Client: The target is a Bacteroidales co-chaperone DjlA N-terminal domain-containing protein: MIQFTTYEKYAIVSVLTQIMNADGIVDPKEEEFMDNFFAEQDIKIADLENCRSMDELISQQIVMQMSVEKLKYVHSLFLSMAEVDGYLHPKEQAIINRLIKMAKMTKGISPYYSL

The starting binder is a nanobody: QWQLVESGGGLVQAGGSLRLSCTASGFTDGIIATGWYRQTAGNEREWVAFIFKEGNISYADSVEGRFTISRDNAKNTVYLQMNSLKPEDTAVYYCAAYRFDEESGTFTYYWGQGTPVTVSS

This is the structural model for those sequences.
């Protein structure tokens, strides 16, 4: 099992929320996905205030700096949440693609290669 | 009390170099990242570079390859080496520290006063 630090967990939740809110409309299935992730990662209700208050730029930078192994997991997680209703919304896809592209560039990986 | 003091700004010609310093004094517990932002008149502050507590480094696209951030923990100082400077790098450069307080659950930016950098053509 991949081990995330406390503020890595906060950053993942923060970025998931940014993706989910990309068009200002939150799907109930996306909320259920988030609740399941909270349970899986042992994220308590007290932690949600920390996740909400975390700076969006910092949360993205924390994700981009993760190891390749962690980035593969997180990329799949972001896509799974965004596709939970069977449709990958263009605004959500754009955020995910930009973040992963930036993460590859930080590591010296061509944007045309997979993680 | 927390204080961040920048130095090293000035006037330089395009293609030149400058080294900025940011010395932290006071309480440093809970710092997640320290780094640099810059701001031109009438615009919001733009992120430049961070160095994280764990040592990981991240740069904005516009400066990667030209700027290098580093840290001397013994001196509580973070440096920004700026090479191959361009007129578009002209800005006030702010040192910033991002802190998490576990007791209150809050995240806070701490800012220096800024150091002006002018890059002439």

Where do they meet?

Consultant: On a mostly helical surface. With each chain numbered sequentially, the binder's CDR3 covers target residues Tyr10, Asn50, Ile58 and the loop from Ser53 to Asp55. CDR2 meets Tyr7, Ile58, Gln61 and Gln65, CDR1 touches Tyr7, and the framework rests against Leu57. All structures and binding outcomes here are computed by a model, not measured.

Client: What does K53D do in CDR2?

Consultant: Predicted binding is improved, and this variant becomes the current lead. Neither lysine nor aspartate keeps a steady contact with the target here. The charge reversal might act through longer-range electrostatics or loop shape, but the contacts don't explain the gain.

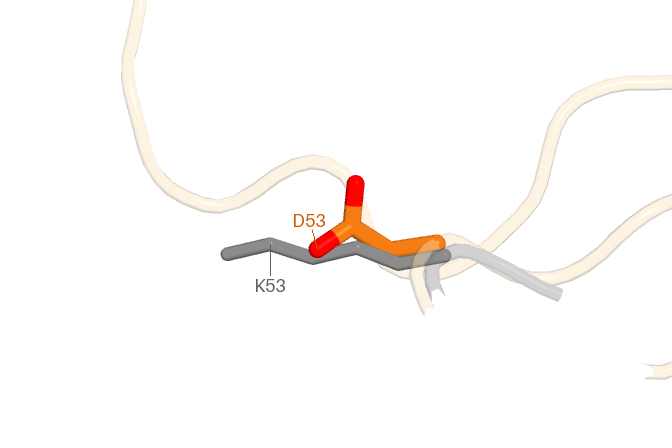
K53D, with the old side chain gray and the new one orange; target residues, blue in close-ups, are too distant to appear here. These views use one predicted model apiece and draw its polar contacts as dashes; the text goes by what most predictions agree on, which may be fewer bonds.

Client: And F107L, in CDR3?

Consultant: Predicted affinity is much lower. The binder's Phe107 spreads across the target's Tyr10, Asn50, Ser53 and Met54, whereas leucine reaches only Met54. Leucine is still hydrophobic, so the likely cost is lost coverage, with nothing added to replace it.

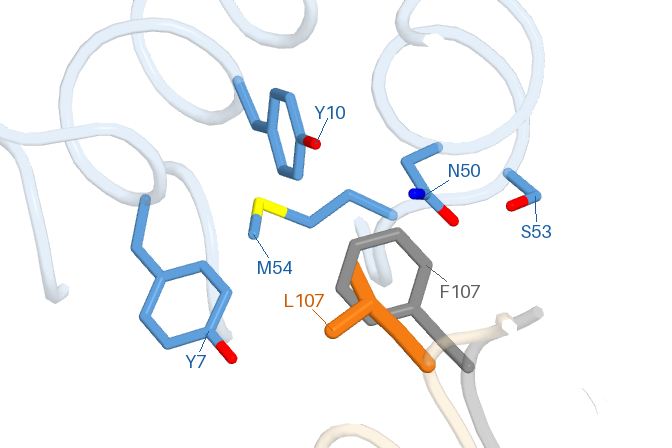
F107L beside target residues Tyr7, Tyr10, Asn50, Ser53 and Met54.

Client: How does Y109R fare, further along CDR3?

Consultant: It comes out ahead in the prediction and is carried forward. Tyrosine hydrogen-bonds to and lies against the target's Asp55, while arginine forms a salt bridge, plausibly a better match for that carboxylate. Other contacts shift too: the binder's Tyr37 gains target Leu57, and its Phe50 trades Ile58 for Gln61.

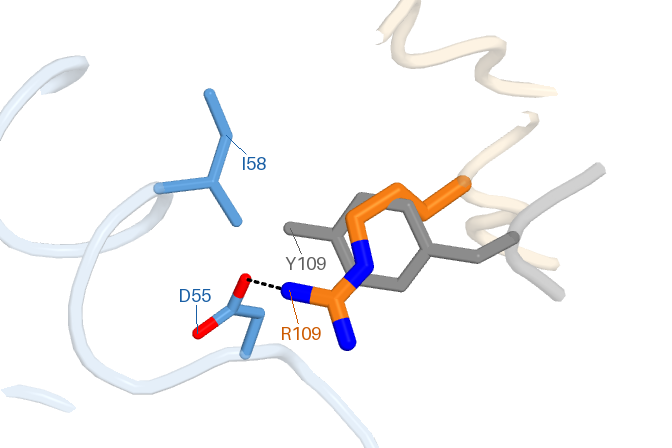
Y109R with the target's Asp55 and Ile58.

Client: What about T106S?

Consultant: Predicted binding is essentially unchanged, so threonine stays. Either residue at this CDR3 position only grazes the target's Asn50, which suggests that threonine's extra methyl group contributes little.

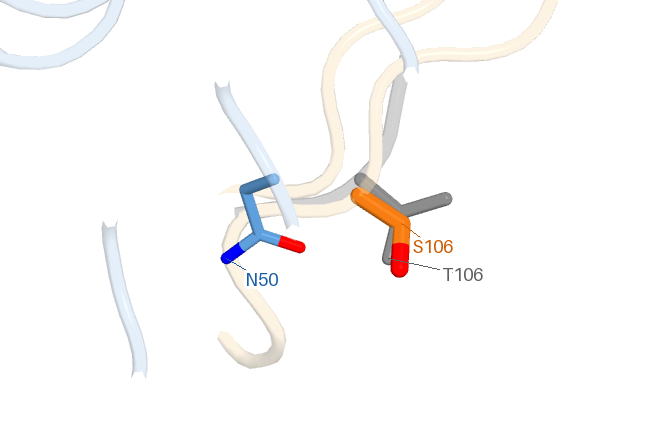
T106S near the target's Asn50.

Client: What happens with Y98L, also in CDR3?

Consultant: It is predicted to impair binding severely. The binder's Tyr98 hydrogen-bonds to target Asp55 and packs against both Asp55 and Ile58; leucine keeps only Ile58. The binder's Tyr37 and Phe50 also lose target Leu57, so the large aromatic side chain may help seat the neighbouring surface.

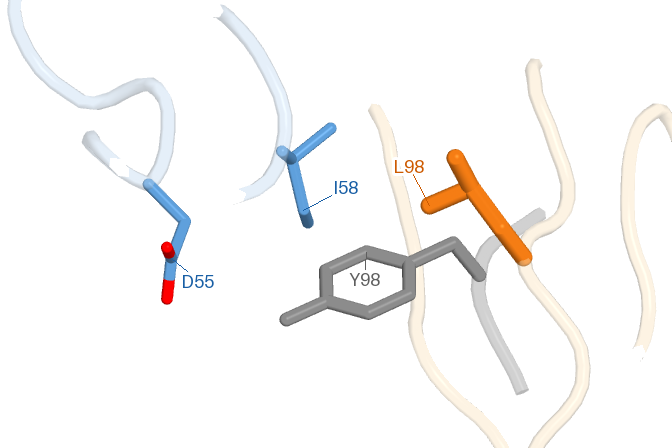
Y98L alongside target residues Asp55 and Ile58.

Client: And the CDR3 mutation S104T?

Consultant: It comes out level in the prediction and isn't kept. Both residues hydrogen-bond to the target's Asn50 through their backbone, which needs no particular side chain. A hydrogen bond from binder Asn56 to target Gln65 disappears without evident cost.

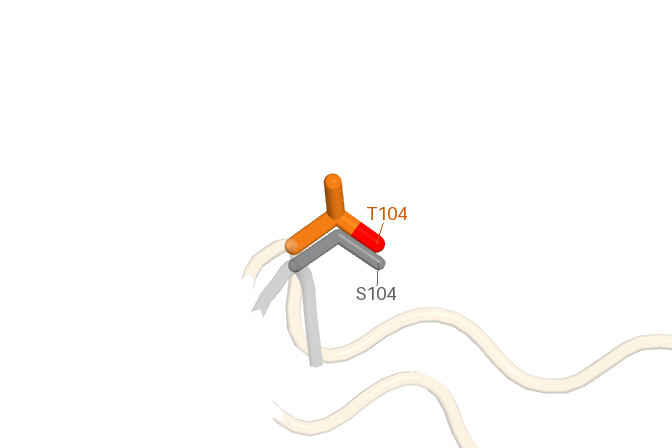
S104T, with no target residue near enough to be drawn.

Client: Next door, what does G105K do?

Consultant: Predicted affinity is higher, and the current lead becomes K53D/G105K/Y109R. Glycine's backbone hydrogen bond to target Asn50 gives way to lysine lying against Asp47. The binder's Glu102 gains a hydrogen bond to target Thr6, and its Phe50 and Phe107 reach Ile58, though its Tyr98 no longer bonds to Asp55. A long, positive side chain probably suits the acidic Asp47.

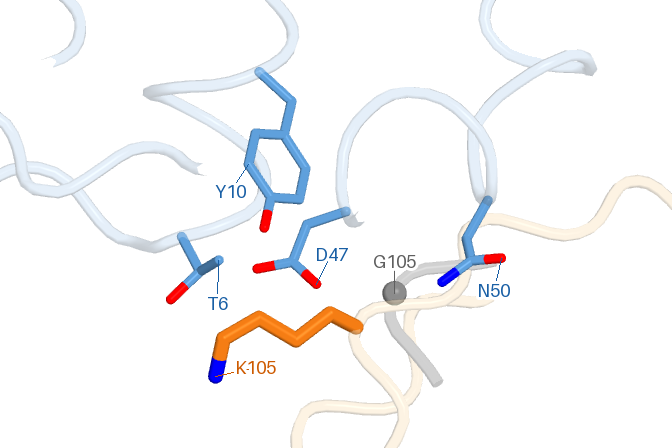
G105K among target residues Thr6, Tyr10, Asp47 and Asn50.

Client: How does the combination A33I/S58N/T108S compare?

Consultant: Predicted binding is reduced. In CDR1, Ile33 adds packing against target Ile58. In CDR2, Asn58 keeps serine's hydrogen bond to target Gln61 and adds one to the target's own Thr106. In CDR3, Ser108 loses threonine's faint touch on target Ser53. Hydrogen bonds from binder Glu102 to Thr6 and from the binder's Phe107 backbone to Ser53 also go. This variant alone can't assign the cost to any one mutation.

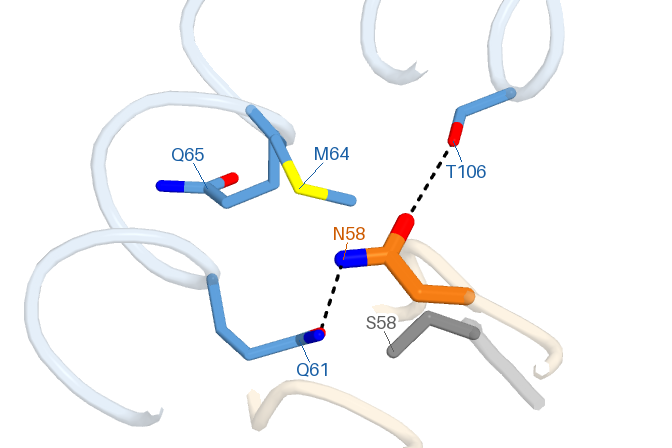
S58N from the combined variant, with the target's Gln61, Met64, Gln65 and Thr106.

Client: What about T108Q alone?

Consultant: That variant is much less likely to bind, by the model. Glutamine gives up threonine's light contact with target Ser53 and finds no replacement. The neighbouring binder Phe107 loses its backbone bond to Ser53 and moves from Ile58 to Tyr7, and the binder's Glu102 lets go of Thr6. Despite some gains elsewhere, the longer side chain may unsettle CDR3.

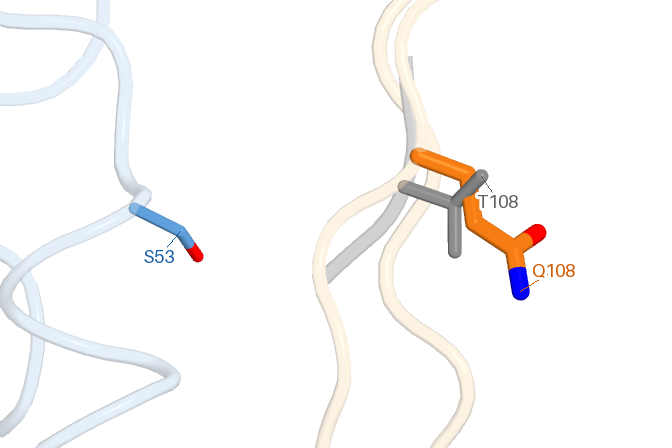
T108Q next to the target's Ser53.

Client: And I32Y/F52Y/F100I, with a mutation in each CDR?

Consultant: It falls far behind in the prediction. In the current lead, Ile32 touches target Tyr7, Phe52 covers Gln61, Ile62 and Gln65, and Phe100 covers Thr6, Tyr7 and Tyr10. The model can't place the variant reliably, so its contacts are unknown. Added bulk, a new hydroxyl or a lost ring could each disturb that packing.

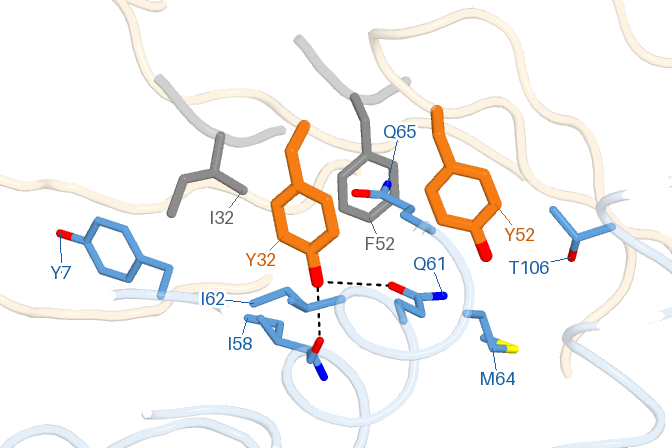
F52Y and I32Y, with target residues including Tyr7, Gln61, Ile62 and Gln65.

Client: What does S58N do by itself?

Consultant: Predicted affinity is lower. Asparagine retains the hydrogen bond to target Gln61, adds another to its backbone and touches Met64, but the binder's Phe50 comes off Leu57. The smaller serine may let this surface fit better; extra hydrogen bonds are no guarantee of a gain.

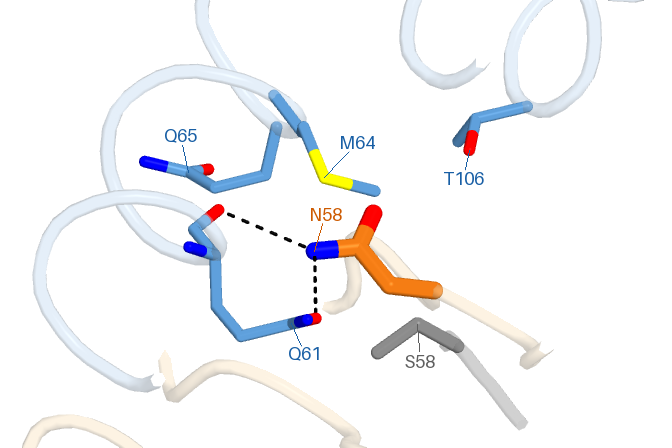
S58N alone, beside the target's Gln61, Met64, Gln65 and Thr106.

Client: Staying in CDR2, how about E54M?

Consultant: Predicted binding is sharply reduced. The binder's Glu54 only brushes target Tyr7 and Gln65 in the current lead, yet with methionine no dependable binding arrangement emerges. Such light contacts don't account for so large an effect, although the negative charge may matter.

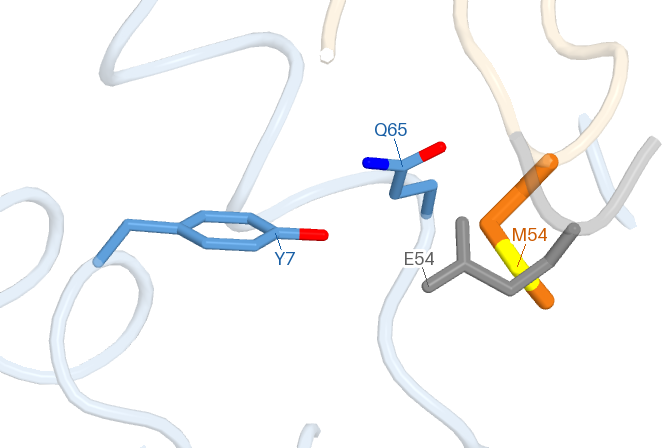
E54M with target residues Tyr7 and Gln65.

Client: What is the result for Y98V?

Consultant: It is predicted to impair binding greatly. The binder's Tyr98 rests on target Ile58 in the current lead, and the valine complex is too uncertain to describe. Since leucine also does badly, hydrophobicity alone seems insufficient here. Tyrosine's size and shape may count for more than its bond to Asp55, which the current lead lacks.

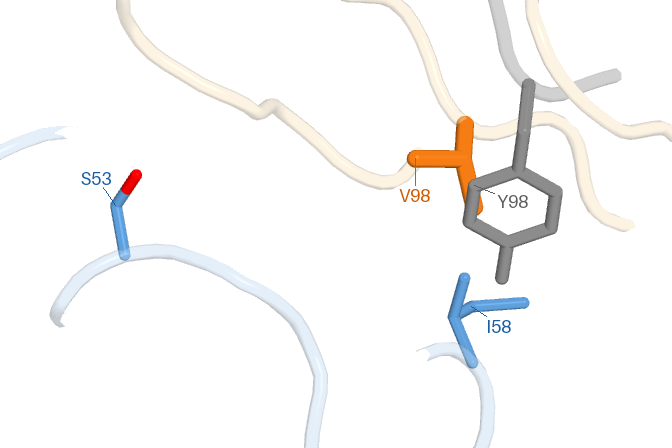
Y98V near the target's Ser53 and Ile58.

Client: And the adjacent CDR3 mutations K105R/T106Y/F107T?

Consultant: Predicted affinity is about the same, so the current lead stands. Arg105 forms a salt bridge with target Asp47 and reaches Thr6, Tyr10 and Asn50. Tyr106 lies across target Glu49, Asn50 and Ser53, where threonine only skimmed Asn50. Thr107 keeps Met54 and the backbone bond to Ser53 but sheds phenylalanine's other contacts. The larger neighbours plausibly make up for the missing ring.

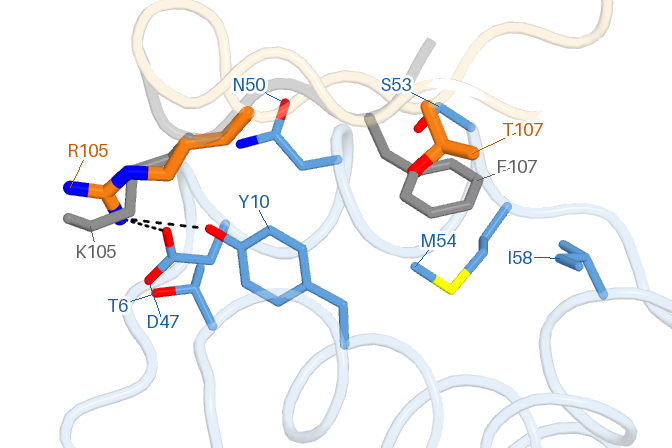
F107T and K105R amid target residues including Tyr10, Asp47, Asn50, Ser53 and Met54.

Client: How does D29F/E54N/T108S do?

Consultant: By the model, it is far less likely to bind. Binder position 29, in CDR1, has no stable target contact before or after. Asn54 loses glutamate's slight contacts with target Tyr7 and Gln65, and Ser108 loses the touch on Ser53. The binder's Phe50 also leaves Leu57 and Ile58, and its Phe107 loses the backbone bond to Ser53. Given E54M, removing Glu54 is a reasonable suspect, but it isn't isolated here.

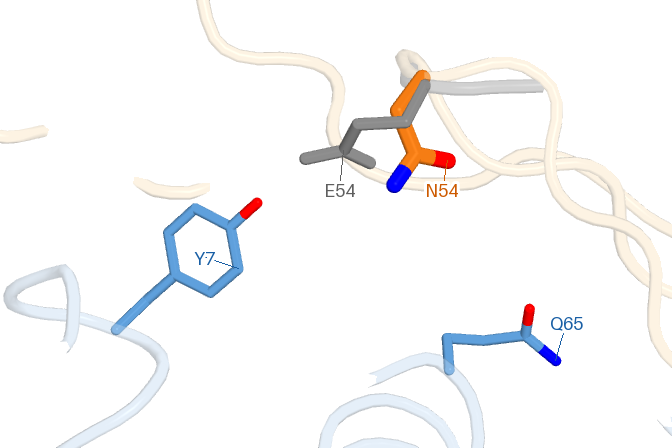
E54N from the combined variant, with the target's Tyr7 and Gln65.

Client: What about A33I on its own?

Consultant: The prediction shows no clear change in binding, and the variant isn't adopted. Isoleucine reaches target Ile58, which alanine doesn't. However, the binder's Phe107 loses Ile58 and its backbone bond to Ser53, and its Glu102 loses Thr6, so gains and losses may cancel.

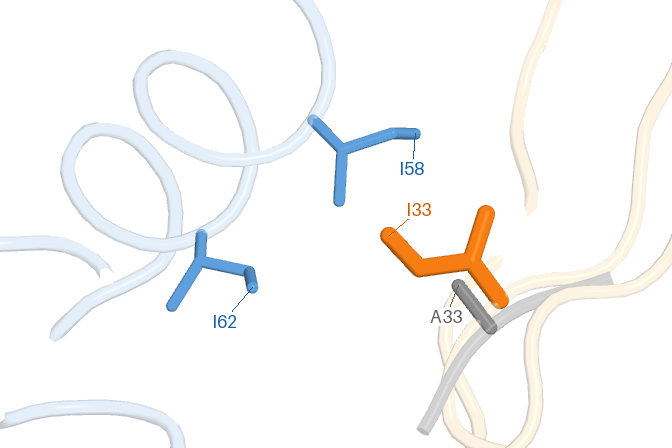
A33I beside target residues Ile58 and Ile62.

Client: And D29F/A33I/T108S?

Consultant: This variant is predicted to improve binding and becomes the current lead. Ile33 again meets target Ile58, now with no contacts lost elsewhere. Phe29 makes no steady target contact, and Ser108 grazes Ser53 as threonine does. Since A33I alone is neutral, one or both partners seem to help indirectly, though the contacts don't show how. Their presence here also strengthens the suspicion against E54N.

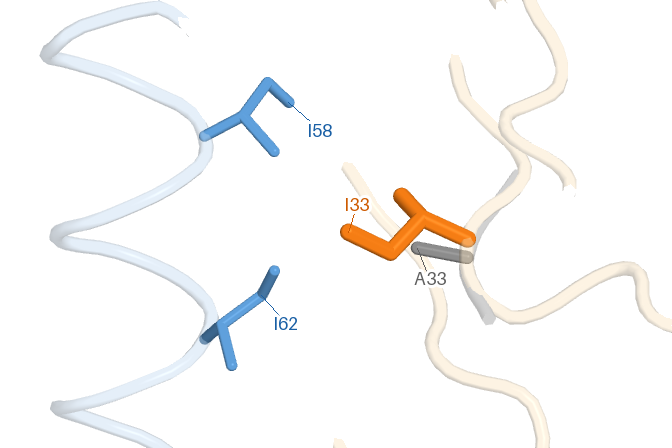
A33I within D29F/A33I/T108S, with the target's Ile58 and Ile62.

Client: Which design is best overall?

Consultant: D29F/A33I/K53D/G105K/T108S/Y109R, which comes out far ahead of the start in the prediction and has a confidently modelled interface: QWQLVESGGGLVQAGGSLRLSCTASGFTFGIIITGWYRQTAGNEREWVAFIFDEGNISYADSVEGRFTISRDNAKNTVYLQMNSLKPEDTAVYYCAAYRFDEESKTFSRYWGQGTPVTVSS

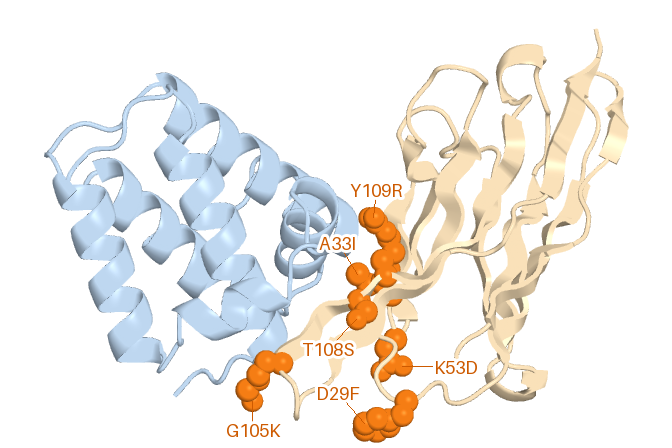
The final complex, with the target pale blue, the binder pale orange and side chains that differ from the start as orange spheres.

Client: So what does this target want from a binder?

Consultant: The predictions favor broad hydrophobic, mostly aromatic coverage. The binder's Ile33, Tyr37, Trp47, Phe50, Phe52 and Tyr98 cover the target helix from Leu57 to Gln65. Its Ile32 and Phe100 cover the patch around Tyr7, while its Phe107 spans the Cys51 to Met54 loop and the adjoining helix, with backbone hydrogen bonds to Asn50 and Ser53.

Around that core, they favor long, positive side chains at binder positions 105 and 109, toward target Asp47 and Asp55, although the Arg109 salt bridge isn't evident in the final complex. They also favor acidic residues at binder positions 53 and 54, Asn56 bonding to target Gln65, a small Ser58 bonding to Gln61, and serine or threonine at 108.

They argue against smaller aliphatic residues in place of the binder's Tyr98, replacing Glu54, putting larger amides at 58 or 108, and removing the Phe107 ring without compensating contacts nearby.